# Changes to a nanobody directed at a phage protein

The target was a phage protein from Pseudomonadota.

Target sequence: MQKLTLDYIKSLIVNADYQRFGDALTVCVLTLKNGFTVTGESACINKADFDADIGQKIAYDNAVEKIWQLEGYLAVQRKYEAAL

Starting nanobody (VHH), numbered sequentially along the chain: QVQLVESGGGSVQAGGSLRLSCAASGQTSSIRALGWFRQAPGKEREGVAALFVASGFTYYADSVKGRFTVSLDNAKNTVYLQMNSLKPEDTALYYCAAARVNSYRLLSPESYDYWGQGTQVTVSA

A model of the two together, with the target as the first chain:
Amino acid sequence: MQKLTLDYIKSLIVNADYQRFGDALTVCVLTLKNGFTVTGESACINKADFDADIGQKIAYDNAVEKIWQLEGYLAVQRKYEAAL
Amino acid sequence: QVQLVESGGGSVQAGGSLRLSCAASGQTSSIRALGWFRQAPGKEREGVAALFVASGFTYYADSVKGRFTVSLDNAKNTVYLQMNSLKPEDTALYYCAAARVNSYRLLSPESYDYWGQGTQVTVSA
């Protein structure tokens, strides 16, 4: 079982897709090795602050957070099953 | 709560280099972004460099771009600022800052939740 680290979490990602909606919203879709997908979003409150590259990085970071939650759950479930 | 402690400040001649360190402790898993700020006497605190933890994305003020590099050692919970080609204008108290969320305003002090006490950098002509 892999140790739950940022490097391990990032190693699960095989693709990142981005879509911009207007001047303010960026959506990132991460595809994992097993074909599962997660999304992350960034919304820029002030249009004058919008930067496309920064928006993608924020959306990416929010999607990665969901992978942490999924992998955390899985690690606990595997430990539970092993004790049955 | 996160504690930040800067080190590595000092005096150097113009054209020289310094490397600042900022050790993070406490609830460091909550940190999503790290930044370096500076404040010269009589001036407002200004953002110098920032880094998003998950992506590794870095962003710099125009005044230091190409001369300064921010980096993170996740294993040591330590962020660094490598400062090359230093100028007298870089003289300031340098602060490390950490945020629980990423922001479009990476170089604004308002985007950061935790602050160090600062380390002095003095660059003589």
């Amino acid at each position: 079982m892999q140790k739950l680290t940022l490097d391990y979490i990032k190693s699960l990602i095989v693709n990142a897709d981005y879509q911009r909606f207007g001047d303010a919203l960026t959506v990132c879709v991460l595809t994992l090795k097993n074909g599962f997908t997660v999304t992350g979003e960034s919304a820029c409150i002030n249009k004058a602050d919008f930067d496309a590259d920064i928006g993608q990085k924020i959306a990416y970071d929010n999607a990665v957070e969901k992978i942490w939650q999924l992998e955390g759950y899985l690690a606990v479930q595997r430990k539970y099953e092993a004790a049955l | 709560q996160v504690q930040l402690v800067e080190s590595g400040g000092g005096s150097v001649q113009a054209g020289g280099s310094l490397r600042l360190s900022c050790a993070a402790s406490g609830q460091t898993s909550s940190i999503r972004a790290l930044g370096w700020f500076r404040q010269a006497p009589g001036k407002e605190r200004e953002g110098v460099a920032a880094l998003f933890v998950a992506s590794g994305f870095t962003y710099y003020a125009d005044s230091v771009k190409g001369r300064f590099t921010v980096s993170l050692d996740n294993a040591k919970n330590t962020v660094y600022l490598q400062m090359n080609s230093l100028k007298p204008e870089d003289t300031a108290l340098y602060y490390c800052a950490a945020a629980r969320v990423n922001s479009y305003r990476l170089l604004s002090p308002e985007s950061y939740d935790y602050w160090g006490q600062g380390t002095q950098v003095t660059v003589s002509a």

All structures and outcomes here were computed, and none was checked by experiment.

## 1. p.Phe52Asp

The first mutant carried p.Phe52Asp in the binder's CDR2 loop, and predicted affinity fell sharply from the starting design. Phe52 had rested against the target's helical residues Ile54, Lys57 and Ile58, whereas the mutant could not be placed reliably. A short, charged aspartate probably made a poor partner for the two isoleucines. The change was discarded.

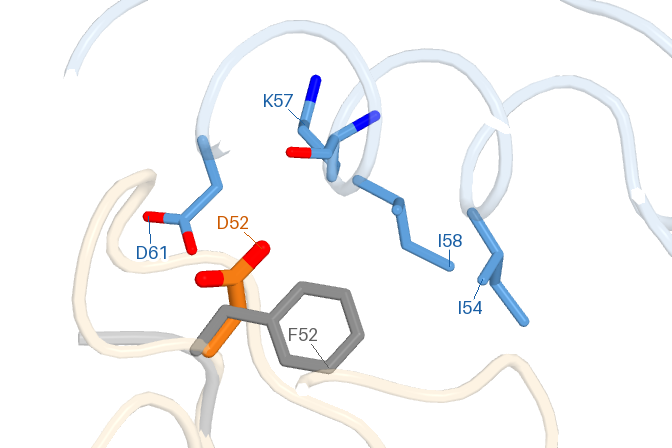
The p.Phe52Asp mutant laid onto the earlier pose, with the old side chain gray, the new one orange, and target Ile54, Lys57, Ile58 and Asp61 blue. Here and below, any dashes link polar atoms that lie close in one sampled model; a bond that most other predictions lack is treated as absent in the text.

## 2. p.Ser55Leu

Also in CDR2, p.Ser55Leu brought a large predicted loss and was dropped. Serine had sat against target Tyr60, but with leucine no dependable binding position emerged. Leucine often suits an aromatic neighbour, so its bulk or the missing hydroxyl may have been the obstacle.

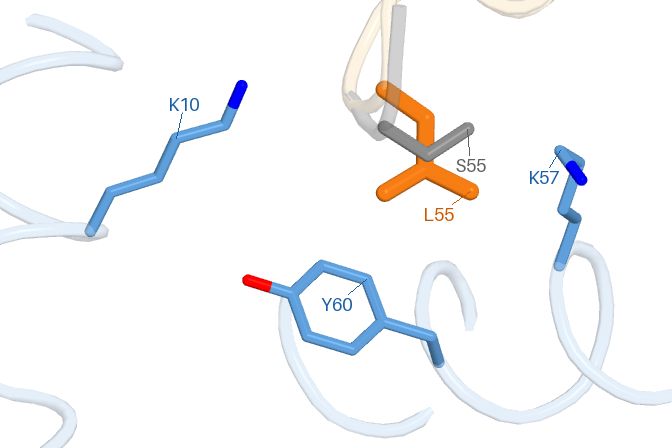
The p.Ser55Leu change beside target Lys10, Lys57 and Tyr60.

## 3. p.Phe57Leu

Predicted affinity fell steeply with p.Phe57Leu in CDR2, so phenylalanine stayed. Its ring had lain along target Ile54 and Lys57, while the mutant's placement was uncertain. Leucine is hydrophobic too, which suggested that the ring's breadth or flat shape mattered.

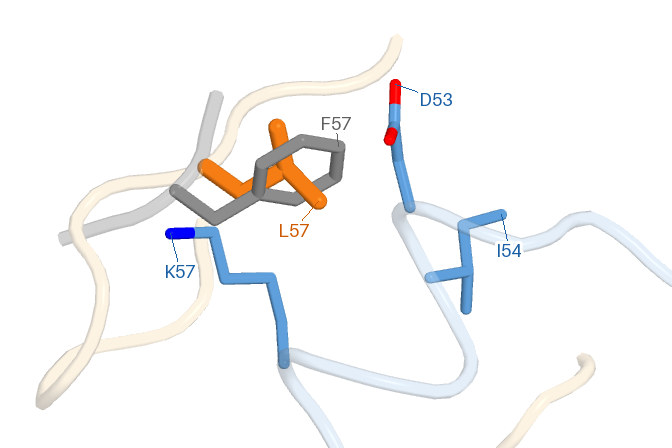
The p.Phe57Leu change near target Asp53, Ile54 and Lys57.

## 4. p.Arg32Trp

In CDR1, p.Arg32Trp gave a predicted loss and was not kept. Arginine had formed a salt bridge, a pairing of opposite charges, with target Glu65. Neutral tryptophan cannot do that, a plausible cost, although the mutant complex was too uncertain to interpret.

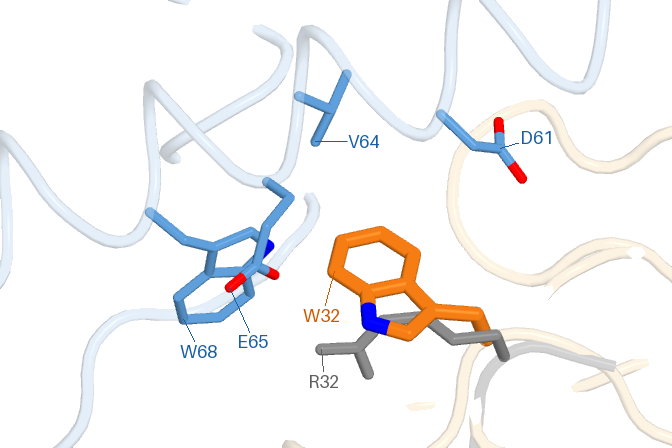
The p.Arg32Trp change with target Asp61, Val64, Glu65 and Trp68.

## 5. p.Ser55Asn

A large predicted loss followed p.Ser55Asn, which was set aside. Serine's contact with target Tyr60 gave way to an unresolved binding arrangement. Asparagine can also form hydrogen bonds, so polarity alone seemed insufficient.

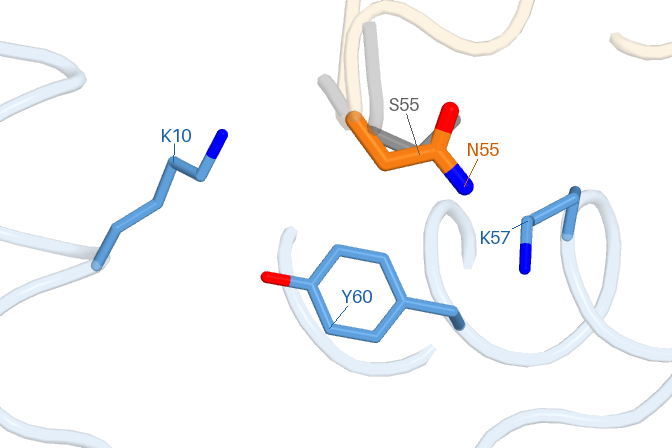
The p.Ser55Asn mutant overlaid on the earlier pose, near target Lys10, Lys57 and Tyr60.

## 6. p.Ser55Gln

With p.Ser55Gln, predicted affinity fell far below that of the best design so far, still the starting nanobody. No trustworthy model showed what replaced serine's contact with target Tyr60. Giving the amide a longer, more flexible reach apparently offered no remedy.

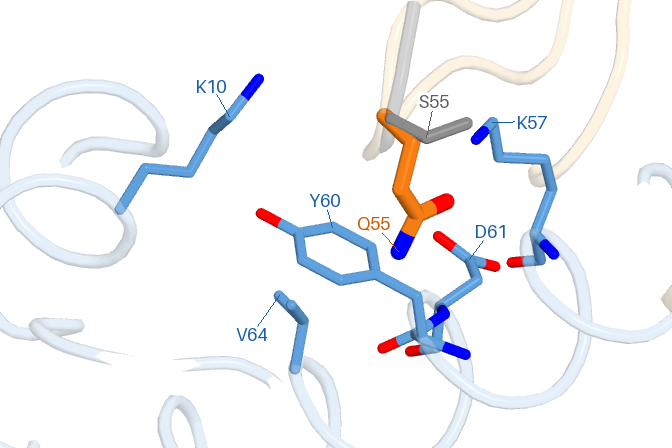
The p.Ser55Gln mutant on the earlier pose, with target Lys10, Lys57, Tyr60, Asp61 and Val64.

## 7. p.Ser55Val

The p.Ser55Val mutant showed a predicted loss, milder than the earlier ones at this position, and was left behind. Valine kept serine's contact with target Tyr60, reached Asp61 and Val64, and made a backbone hydrogen bond to Asp61. Binder Arg32 added a salt bridge to target Asp61 and contact with Asn62 and Glu65.

However, binder Phe52 and Phe57 both left target Ile54, and binder Ala54 lost its backbone hydrogen bond to target Lys10. These losses may have outweighed the additions, but the contacts alone did not settle it.

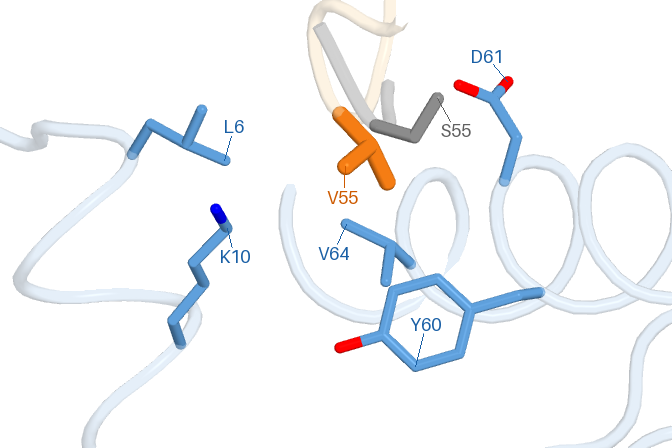
The p.Ser55Val change, with the old binder laid onto the new pose, near target Lys10, Tyr60, Asp61 and Val64.

## 8. p.Ser55Trp

Introducing p.Ser55Trp caused a heavy predicted loss, and serine was retained. Where serine had fitted beside target Tyr60, tryptophan yielded no credible complex. Its double ring may have been too large for the site.

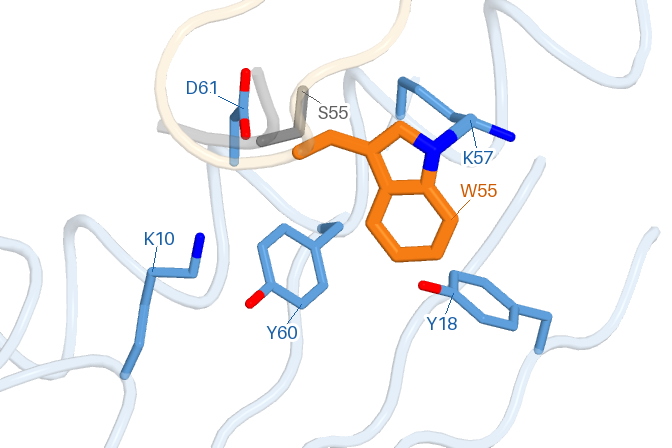
The p.Ser55Trp change among target Lys10, Tyr18, Lys57, Tyr60 and Asp61.

## 9. p.Phe57Arg

Predicted affinity fell a long way with p.Phe57Arg, which was rejected. Phenylalanine had covered target Ile54 and Lys57, but arginine's contacts could not be established. The change removed a nonpolar ring and may also have put a repelling positive charge beside that lysine.

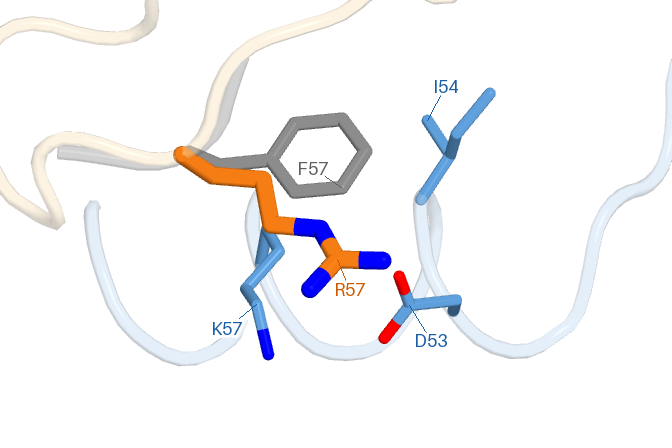
The p.Phe57Arg mutant overlaid on the earlier pose, beside target Asp53, Ile54 and Lys57.

## 10. p.Phe57Asn

The change p.Phe57Asn produced a large predicted loss and was not adopted. The mutant had no well-defined position on the target. A small polar amide probably could not replace the ring against target Ile54 and Lys57, and together with leucine and arginine it pointed to a need for an aromatic surface.

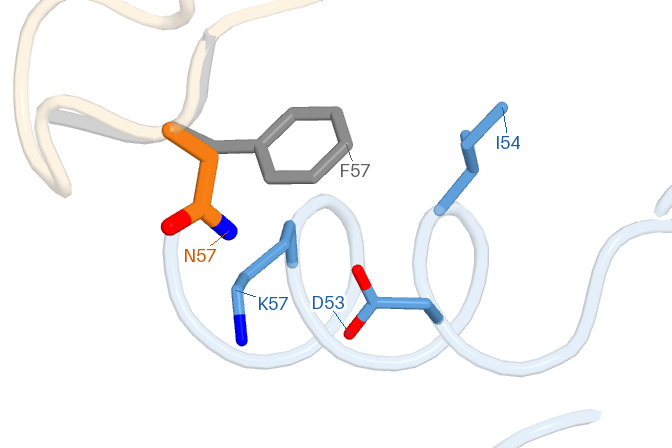
The p.Phe57Asn mutant on the earlier pose, with target Asp53, Ile54 and Lys57.

## 11. p.Phe52Tyr

After p.Phe52Tyr, predicted affinity fell sharply, so Phe52 remained. The original ring had met target Ile54, Lys57 and Ile58, while the mutant could not be modelled convincingly on the target. Tyrosine adds only a hydroxyl, which may have lacked room or a hydrogen-bond partner in this largely nonpolar patch.

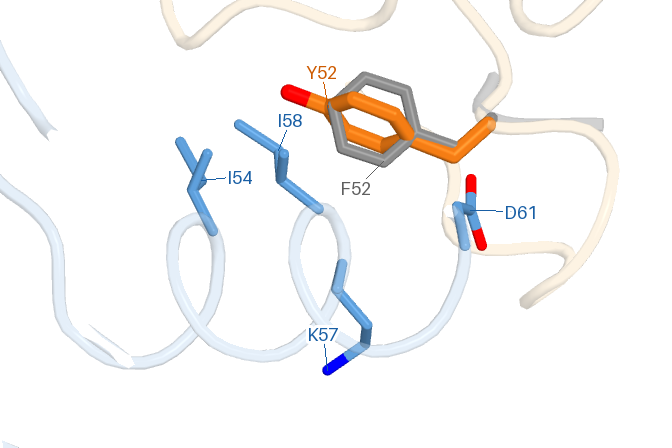
The p.Phe52Tyr change beside target Ile54, Lys57, Ile58 and Asp61.

## 12. p.Ser55Gly

The predicted loss from p.Ser55Gly was large, and the change was dropped. Glycine removed the side chain that had touched target Tyr60, and the binding arrangement became uncertain. Bulk therefore could not explain every loss here. Serine may have combined small size with a useful hydroxyl, and glycine may also have loosened the loop.

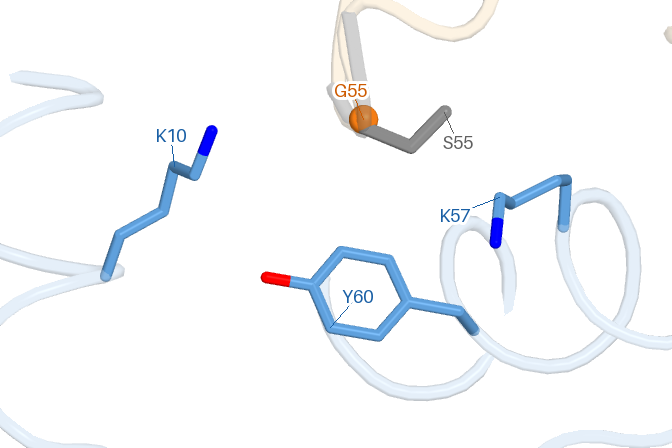
The p.Ser55Gly mutant laid onto the earlier pose, near target Lys10, Lys57 and Tyr60.

## 13. p.Arg105Glu

In CDR3, p.Arg105Glu led to a predicted loss, leaving the starting nanobody as the best design so far. Arginine had leaned on target Asp49 and formed a salt bridge with it. Glutamate kept the contact but brought negative charges together, probably turning attraction into repulsion. Binder Phe52 also lost contact with target Ile54, and binder Tyr104 no longer nestled against target Ser42.

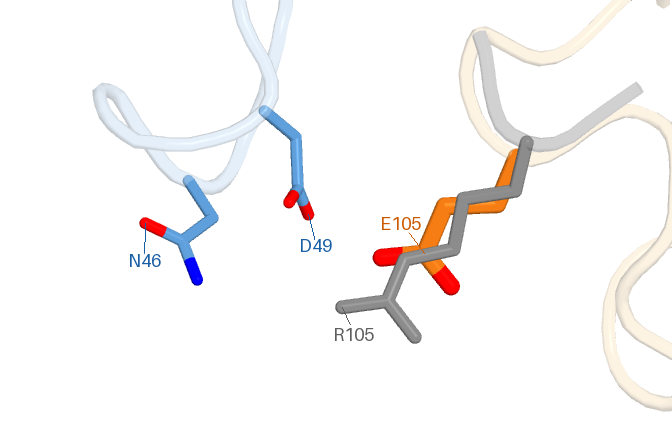
The p.Arg105Glu change with target Asn46 and Asp49.

## 14. p.Val53Thr

Predicted affinity rose with p.Val53Thr in CDR2, and this mutant became the best design so far. Valine had only grazed target Leu6, and threonine just brushed target Asp61. Elsewhere, binder Arg32 gained a salt bridge to target Asp61 and contact with Glu65, while binder Phe52 settled against Asp61. Binder Phe52 and Phe57 left target Ile54, and binder Ala54 lost its backbone hydrogen bond to target Lys10.

Threonine resembles valine in shape but carries a hydroxyl, and it may have helped indirectly by shifting the loop toward this acidic part of the helix. Similar shifts had accompanied a predicted loss with p.Ser55Val, however, so they were not the whole explanation.

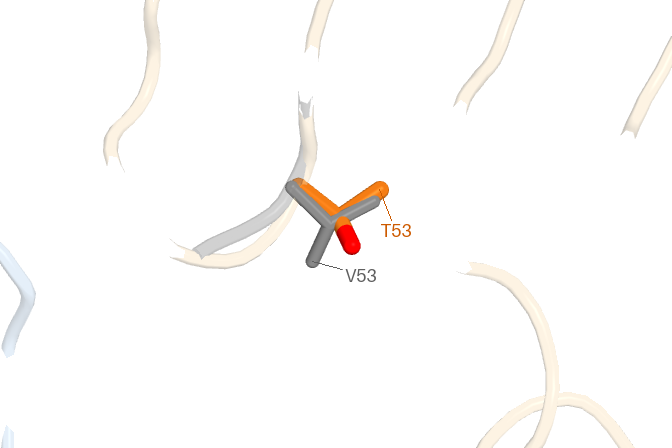
The p.Val53Thr change, with the old binder laid onto the new pose and no target residue close enough to draw.

## 15. p.Ser55Tyr

Added to the Thr53 design, p.Ser55Tyr gave a large predicted loss and was discarded. Ser55 had by then been touching target Tyr60 and Asp61, with backbone hydrogen bonds to Lys10 and Asp61 and a side-chain hydrogen bond to Asp61. The tyrosine mutant could not be positioned reliably. Its hydroxyl sits at the far end of a bulky ring and probably could not stand in for serine's.

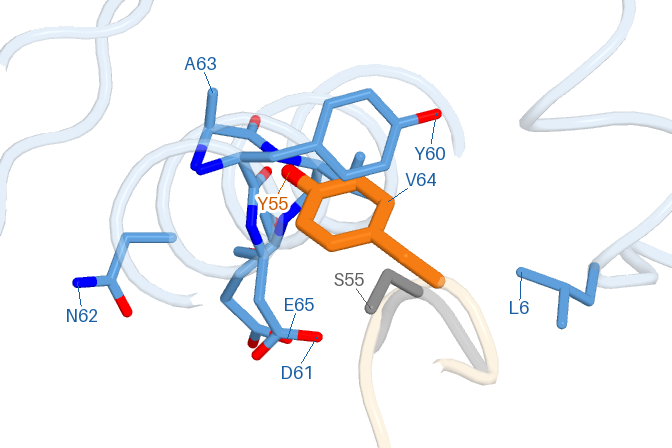
The p.Ser55Tyr mutant on the earlier pose, with target Leu6 and Tyr60 through Glu65.

## 16. p.Leu106Pro

The CDR3 change p.Leu106Pro brought a predicted gain and was carried forward alongside Thr53. Leucine had made only glancing contact with target Ile54, and proline did the same. Relative to the Thr53 design, binder Arg32 gained a salt bridge to target Glu65 and binder Phe57 reached target Tyr60, while binder Tyr104 lost contact with target Asp51. Proline restricts the backbone, so it may have acted through loop shape, as its own contact did not explain the gain.

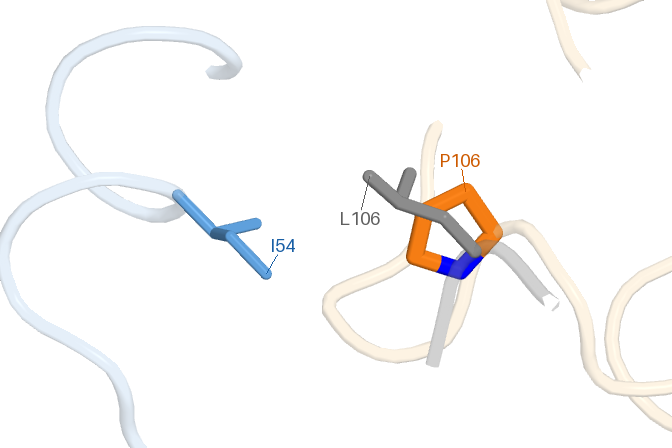
The p.Leu106Pro change beside target Ile54.

## 17. p.Phe52Trp

When p.Phe52Trp was made in the design carrying Thr53 and Pro106, predicted affinity fell steeply, and the change was not kept. Phe52 had rested on target Ile58 and Asp61, but tryptophan left the complex poorly defined. With aspartate and tyrosine also disfavored, the site seemed to require both phenylalanine's size and its nonpolar character.

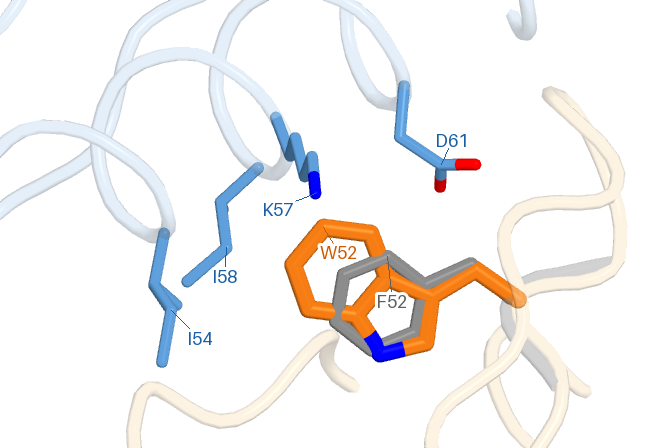
The p.Phe52Trp mutant overlaid on the earlier pose, near target Ile54, Lys57, Ile58 and Asp61.

## The final design and the target's preferences

The best design overall combined p.Val53Thr and p.Leu106Pro, for a large predicted gain over the start. Its interface was modelled with moderate confidence.

Final sequence: QVQLVESGGGSVQAGGSLRLSCAASGQTSSIRALGWFRQAPGKEREGVAALFTASGFTYYADSVKGRFTVSLDNAKNTVYLQMNSLKPEDTALYYCAAARVNSYRPLSPESYDYWGQGTQVTVSA

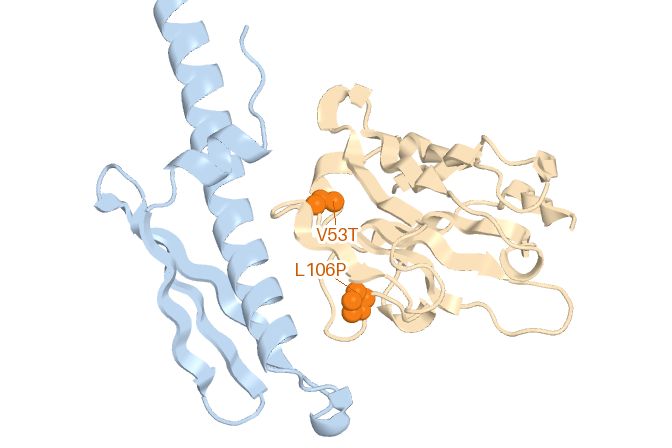
The whole final complex, with the target pale blue, the binder pale orange, and the side chains from p.Val53Thr and p.Leu106Pro as orange spheres.

The predictions favored a binder that met the target's helix with both nonpolar rings and polar partners. Phenylalanine was preferred at binder position 52, against target Ile58 and Asp61, and at 57, against target Lys57 and Tyr60. Position 55 favored serine, small and able to hydrogen-bond to target Asp61, over every replacement tried. Positively charged arginine suited position 32, bridging to target Asp61 and Glu65, and position 105, beside target Asp49, although that last salt bridge was absent from the final model.

Other binder residues shared the modelled interface but were never varied. Tyr104 hydrogen-bonded to target Ser42 and lay against Cys44, Phe50, Ile54, Gly55 and Ile58. Binder Asn102 and the backbone of Ala54 both hydrogen-bonded to target Asp61, and binder Tyr59 met target Lys57.

The predictions argued against resizing either phenylalanine or making it polar, replacing Ser55, exchanging Arg32 for a bulky neutral ring, or facing target Asp49 with an acid. They favored keeping those contacts and adjusting residues at the edge of the interface, with threonine at binder position 53 and proline at 106.